Engineer: How can a binder cover exposed hydrophobic side chains while also satisfying the histidines and charged groups among them? That is the problem at this site on the MGS-like domain of Pseudomonas aeruginosa PurH, a bifunctional purine biosynthesis protein.

The target is: TRLPIRRALISVSDKTGVVDFARELVALGVEILSTGGTYKLLRDNGISAVEVADYTGFPEMMDGRVKTLHPKVHGGILGRRDLDGAVMEQHGIKPIDLVAVNLYPFEATVARPDCDLPTAIENIDIGGPTMVRSAAKNHKDVAIVV

The starting 78-residue minibinder is: SEEEKRREAQILIDELYEMARDLEEAFGVEIKLEFEEDKISVEMTPLSDISERDFEGLKELYRSFANLIFEMFKERLQ

Predicted starting complex, target first:
Amino acid sequence: TRLPIRRALISVSDKTGVVDFARELVALGVEILSTGGTYKLLRDNGISAVEVADYTGFPEMMDGRVKTLHPKVHGGILGRRDLDGAVMEQHGIKPIDLVAVNLYPFEATVARPDCDLPTAIENIDIGGPTMVRSAAKNHKDVAIVV
Amino acid sequence: SEEEKRREAQILIDELYEMARDLEEAFGVEIKLEFEEDKISVEMTPLSDISERDFEGLKELYRSFANLIFEMFKERLQ
């Protein structure tokens, strides 16, 4: 049975396979949202993608530490399709049906016991861990690829 | 059921506080939430050398998030 995935947010540290993955999604009619190096890689490979800053109308802040943390992104992930349609429409929020993020470089790298893990992770885009958490809370409506 | 709706409402409140804690830790701010019948109020205080521009942007961003979450929360309670 085909999943009704219409919009995916792809923001990965490990770019392995992401171009092929995004190309397949676009071929299926899926709109791609992306940020930073992932966005540039997709664009440079001819993949149609929308940068999250353009999608939200909110510029990146704090040297890129705030990229995906925006109501239009998190509302699209958290919004229950059976309950929140009116609220989402009122706020101009479209569903985000797939979230592909990996935290591998930061989660694995900063697993040292004496490292300030939360600070090290949040010197990148703090929206990444938050998106994973939000997608997990709404796993009924949102697919996660980590 | 009413228990399922309450649990789902709690999930939204948990996310609201978890986001606040993440921002406090990352940017050296203090966030206080006050729930009122028709709105949620956010008070943010800088505890670090965050620039005024970054602080006001962060405050507005979190307030927007909190207002959205609170509206979804109210939908669960109806």

Analyst: The structures and binding effects here are computed judgments of a modelled interface, not measurements. Each variant makes replacements in the baseline, the best binder so far.

Engineer: What happens with E25H, F65H and M72N? On binder helix 2, Phe65 rests against target His74 and Met72 against target Gly79 and Asp84. Glu25, on helix 1, has no consistent partner.

Analyst: The set is predicted to be deleterious. None of the new side chains can be placed reliably, so the contacts offer no explanation.

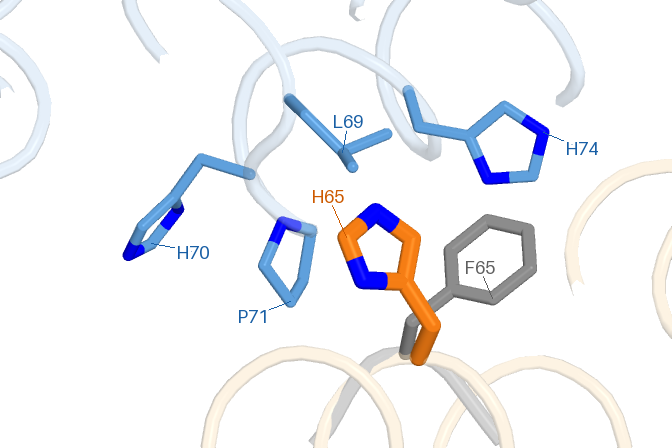
F65H beside target Leu69, His70, Pro71 and His74, with the old side chain gray, the new one orange and the target blue. Dashes in these pictures mark polar contacts in a single prediction; a bond that most other predictions lack is treated as absent in the text.

Engineer: And I11D, M19S and D54Y? Binder Ile11 touches target Lys137, Met19 lies against target Leu69 and Thr130, and Asp54 meets target Met62.

Analyst: These are predicted to destabilize the complex. Lost nonpolar surface on helix 1 may contribute, but the new geometry is uncertain and no single replacement can be blamed.

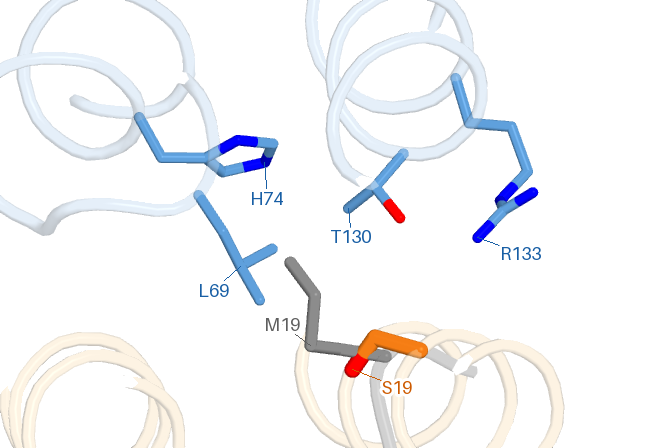
M19S near target Leu69, His74, Thr130 and Arg133.

Engineer: What about N67Q, where the helix 2 asparagine has no lasting target contact?

Analyst: It is predicted to be neutral, so the starting design remains the baseline. Gln67 finds no steady partner either, which probably explains why a longer amide matters little.

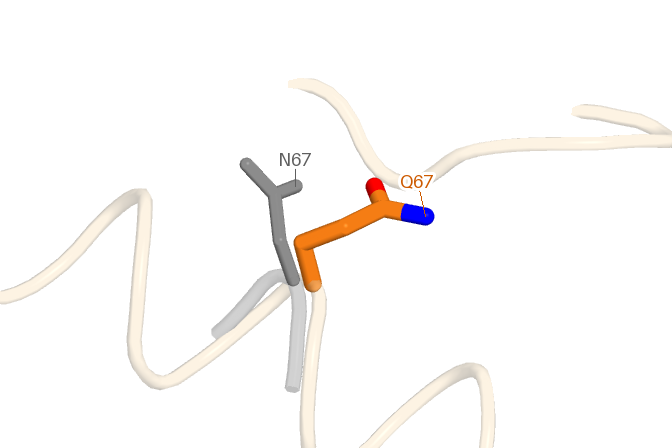
N67Q, with no target residue near enough to show.

Engineer: Take M19Q, S64M and E71D. Binder Met19 contacts target Leu69 and Thr130, Ser64 grazes target Pro71, and Glu71 leans on target Val87.

Analyst: Together they are predicted to be beneficial, and all enter the baseline. Gln19 hydrogen-bonds to target His74, Met64 covers target Phe58, His70 and Pro71, and Asp71 keeps its contact while hydrogen-bonding to target His91. Burying ring surfaces and pairing histidines plausibly both help, though the credit cannot be divided.

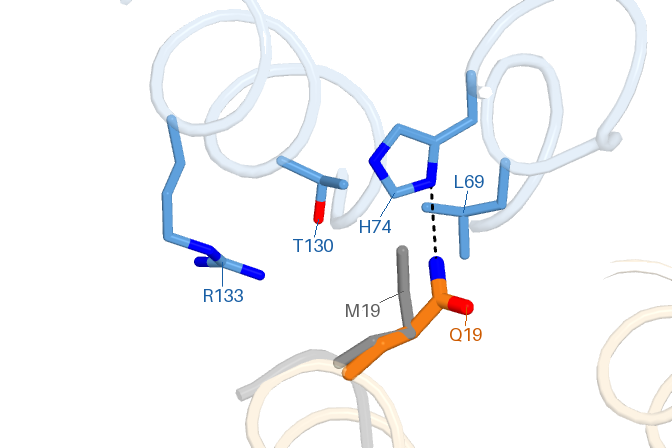
M19Q near target Leu69, His74, Thr130 and Arg133.

Engineer: How does E18D fare? Glu18, on helix 1, lies along target Arg133 and forms salt bridges with it and target Lys137.

Analyst: The replacement is predicted to be neutral and is not kept. Asp18 makes the same contacts, suggesting that either acid can reach this basic patch.

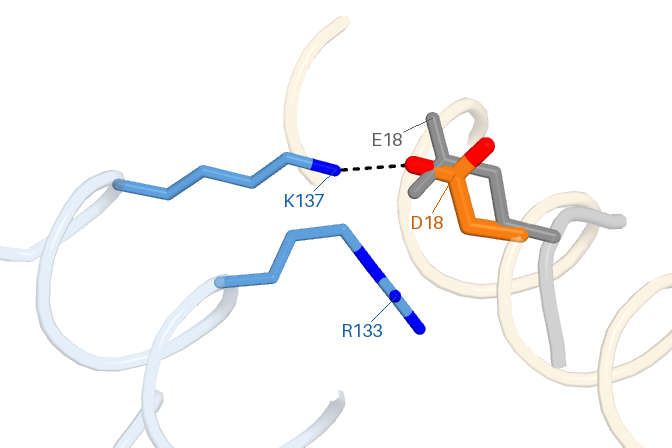
E18D beside target Arg133 and Lys137.

Engineer: What of I11Y, F27M and E60Q? Binder Ile11 meets target Lys137, Glu60 meets target Phe58, and Phe27 sits among target Met62, Arg65, Val66 and Ile126.

Analyst: This variant is predicted to be deleterious. Tyr11 still touches target Lys137, but Gln60 only brushes target Phe58 and Met27 retains just target Met62. A flexible chain probably fills that patch less well than a broad ring, although the other replacements may share the cost.

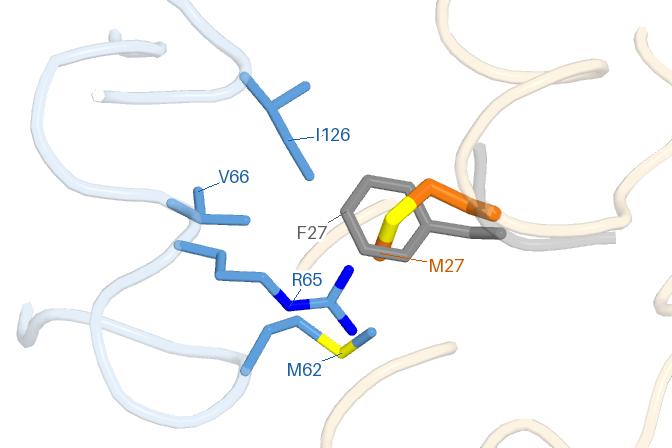
F27M among target Met62, Arg65, Val66 and Ile126.

Engineer: And L61Q alone? Leu61, on helix 2, nestles against target Phe58, Val66, Leu69 and His70.

Analyst: It is predicted to destabilize the complex. Gln61 contacts target Phe58, Met61 and His70 and hydrogen-bonds to the backbone of target Val66. That bond likely fails to repay the cost of stripping water from an amide in largely nonpolar surroundings.

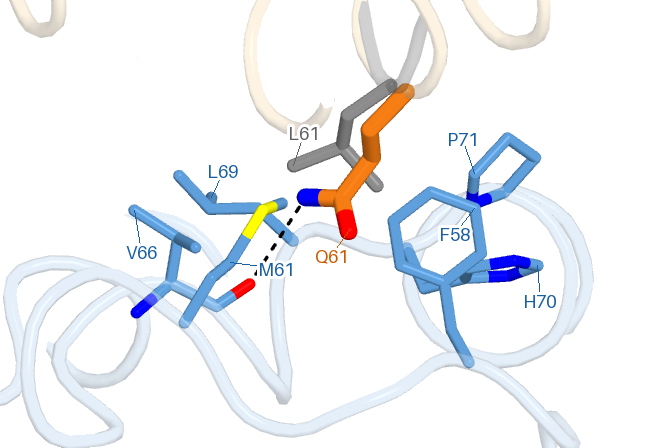
L61Q among target Phe58, Met61, Val66, Leu69 and His70.

Engineer: What does E8D do? Glu8, on helix 1, forms a salt bridge with target Arg80.

Analyst: It is predicted to stabilize the complex and joins the baseline. Asp8 keeps the bridge, while binder Glu15, Met72 and Arg76 gain packing against target Lys137, Val87 and Arg80, respectively. The shorter acid may give up less freedom on pairing, or let the helices settle closer.

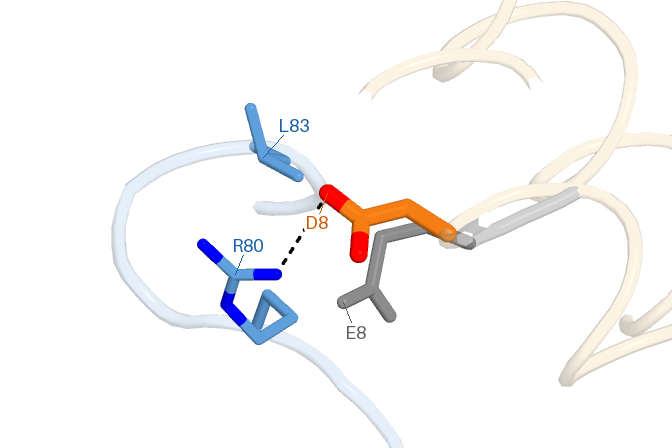
E8D beside target Arg80 and Leu83.

Engineer: Consider Y62I, F65N and I69H on helix 2. Tyr62 has no regular target partner, Phe65 lies against target His74 and Leu78, and Ile69 just reaches that leucine.

Analyst: The combination is predicted to be beneficial and becomes the baseline. Asn65 hydrogen-bonds to the backbone of target Leu69 and touches target Pro71. His69 contacts target His74 and Leu78, hydrogen-bonding to the former, while Ile62 has no steady partner. Binder His69 seems to take over the phenylalanine's packing as Asn65 adds a polar anchor, but neither effect is isolated.

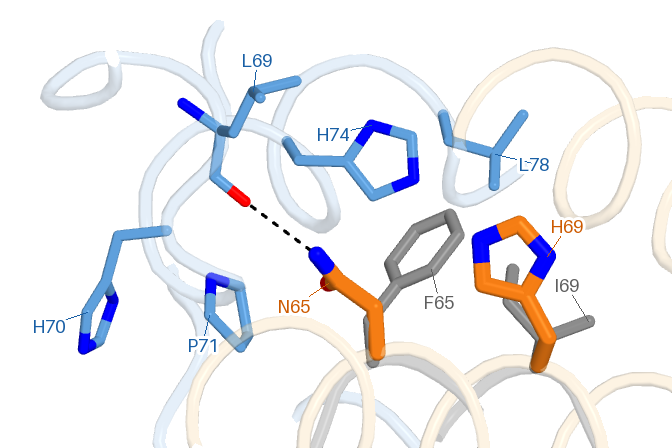
F65N and I69H near target Leu69, Pro71, His74 and Leu78.

Engineer: How about I11E, N65Y and N67S? Binder Ile11 rests on target Lys137, Asn65 has that backbone bond and Pro71 contact, and Asn67 now skims target His91.

Analyst: They are predicted to be strongly deleterious. Glu11 hardly reaches target Lys137, and Ser67 stays marginal. Tyr65 keeps the backbone bond and contacts target Leu69, Pro71 and His74, but binder Ala26 and Leu61 lose packing on target Ile126 and Val66, respectively. The bulky ring may shift the binder, and losing Ile11 may add to the cost.

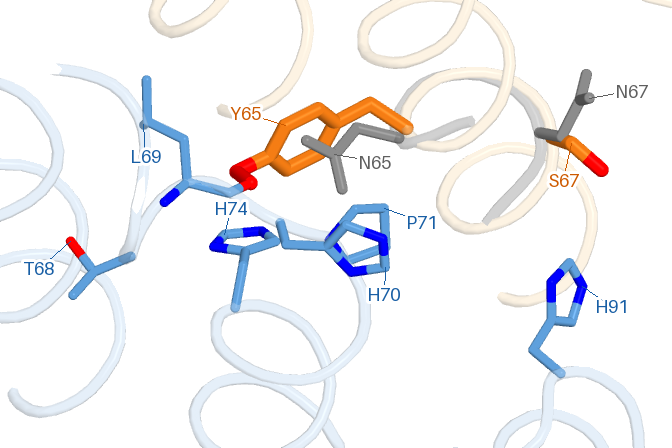
N65Y and N67S near target Leu69, Pro71, His74 and His91.

Engineer: And D71H? Binder Asp71 touches target Val87 and now hydrogen-bonds to target Gln90 and His91.

Analyst: That is predicted to be neutral, so Asp71 stays. His71 lies against target Val87 and His91, and binder Asn67 gains a hydrogen bond to the latter, perhaps offsetting the lost bonds.

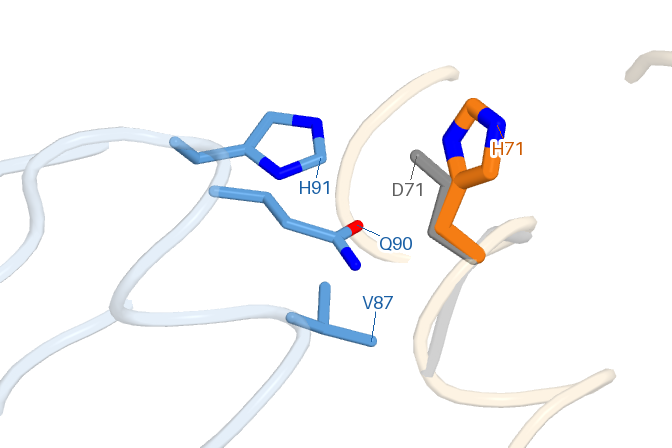
D71H beside target Val87, Gln90 and His91.

Engineer: What comes of N67S, H69K and E75A? Binder Asn67 grazes target His91, His69 engages target His74 and Leu78, and Glu75 rests on target Val87.

Analyst: The set is predicted to destabilize the complex. Lys69 keeps the hydrogen bond and packing with target His74 but loses target Leu78. Ala75 only skims target Leu83 and Val87, and Ser67 remains peripheral. Thinner hydrophobic coverage is a plausible cause.

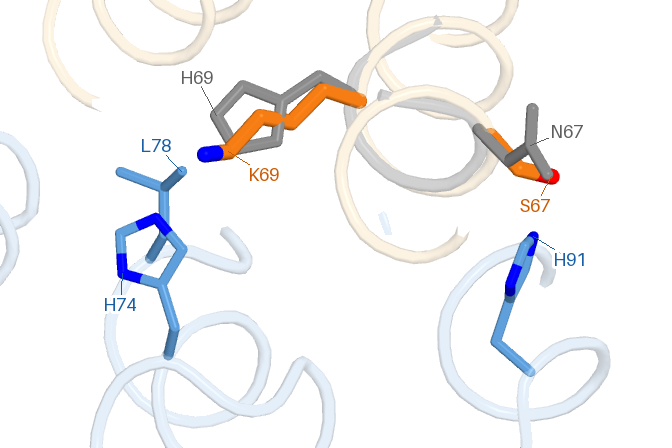
H69K and N67S near target His74, Leu78 and His91.

Engineer: What about I11K alone, replacing the isoleucine against target Lys137?

Analyst: It is predicted to be deleterious. Lys11 scarcely contacts that residue. Isoleucine probably suits the target lysine's hydrocarbon stem, whereas another positive charge may be repelled.

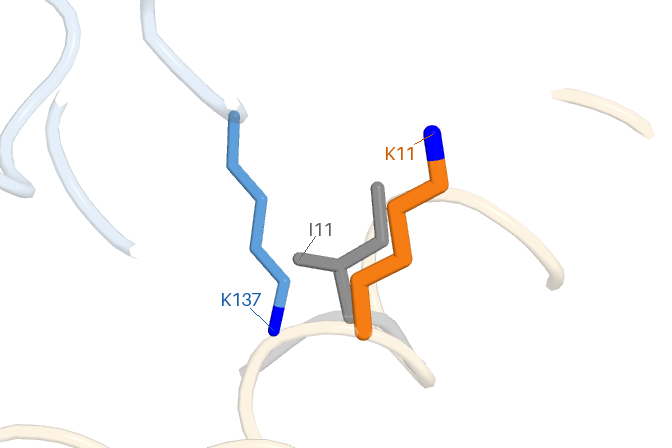
I11K beside target Lys137.

Engineer: And M64S, N65F and D71S? Binder Met64 covers target Phe58 and Pro71, Asn65 engages target Pro71 and the Leu69 backbone, and Asp71 meets target Val87, Gln90 and His91.

Analyst: These are predicted to destabilize the complex greatly. Ser64 keeps only target Pro71, and Ser71 loses the hydrogen bonds. Phe65 contacts target Leu69, His70, Pro71 and His74 but lacks the backbone bond. Weakening several helix 2 anchors at once likely outweighs the ring's added packing.

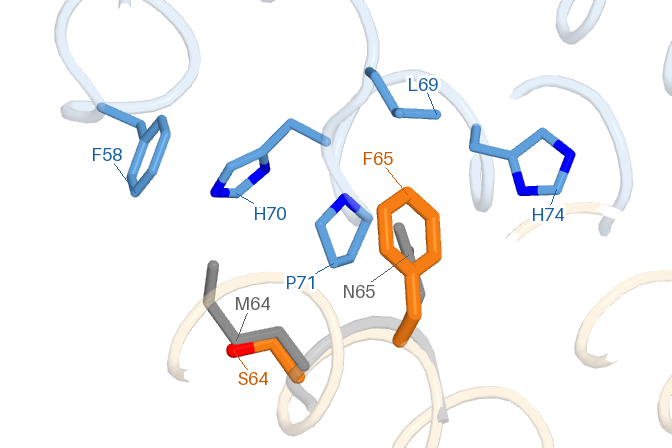
N65F and M64S near target Phe58, Leu69, His70, Pro71 and His74.

Engineer: Which design comes out best overall?

Analyst: The one carrying E8D, M19Q, Y62I, S64M, F65N, I69H and E71D. It is predicted to form a far more favorable complex than the start, with a confidently modelled interface.

Its sequence is: SEEEKRRDAQILIDELYEQARDLEEAFGVEIKLEFEEDKISVEMTPLSDISERDFEGLKELIRMNANLHFDMFKERLQ

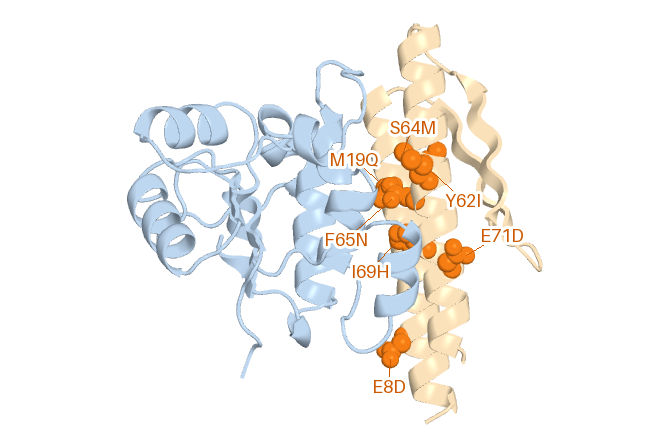
The final complex, with the target pale blue, the binder pale orange and side chains differing from the start as orange spheres.

Engineer: So what does this target want from a binder?

Analyst: The predictions favor nonpolar side chains over the target surface from Phe58 to Pro71: binder Leu61 most clearly, with Phe27 and Met64 supported by combined replacements. They also favor binder Ile11 against target Lys137, and helix 1 acids facing target Arg80, Arg133 and Lys137. Aspartate is preferred at binder position 8, while either acid serves at 18.

Polar residues are favored where they find suitable partners: binder Asn65 at the target Leu69 backbone, together with binder His69 at target His74 and Leu78. Binder position 71 accepts aspartate or histidine. The predictions argue against glutamine at binder position 61 and lysine at 11. Less certainly, since these came in groups, they discourage removing the ring at 27, trimming 64 and 71 to serine, or placing an aromatic at 65 alongside His69.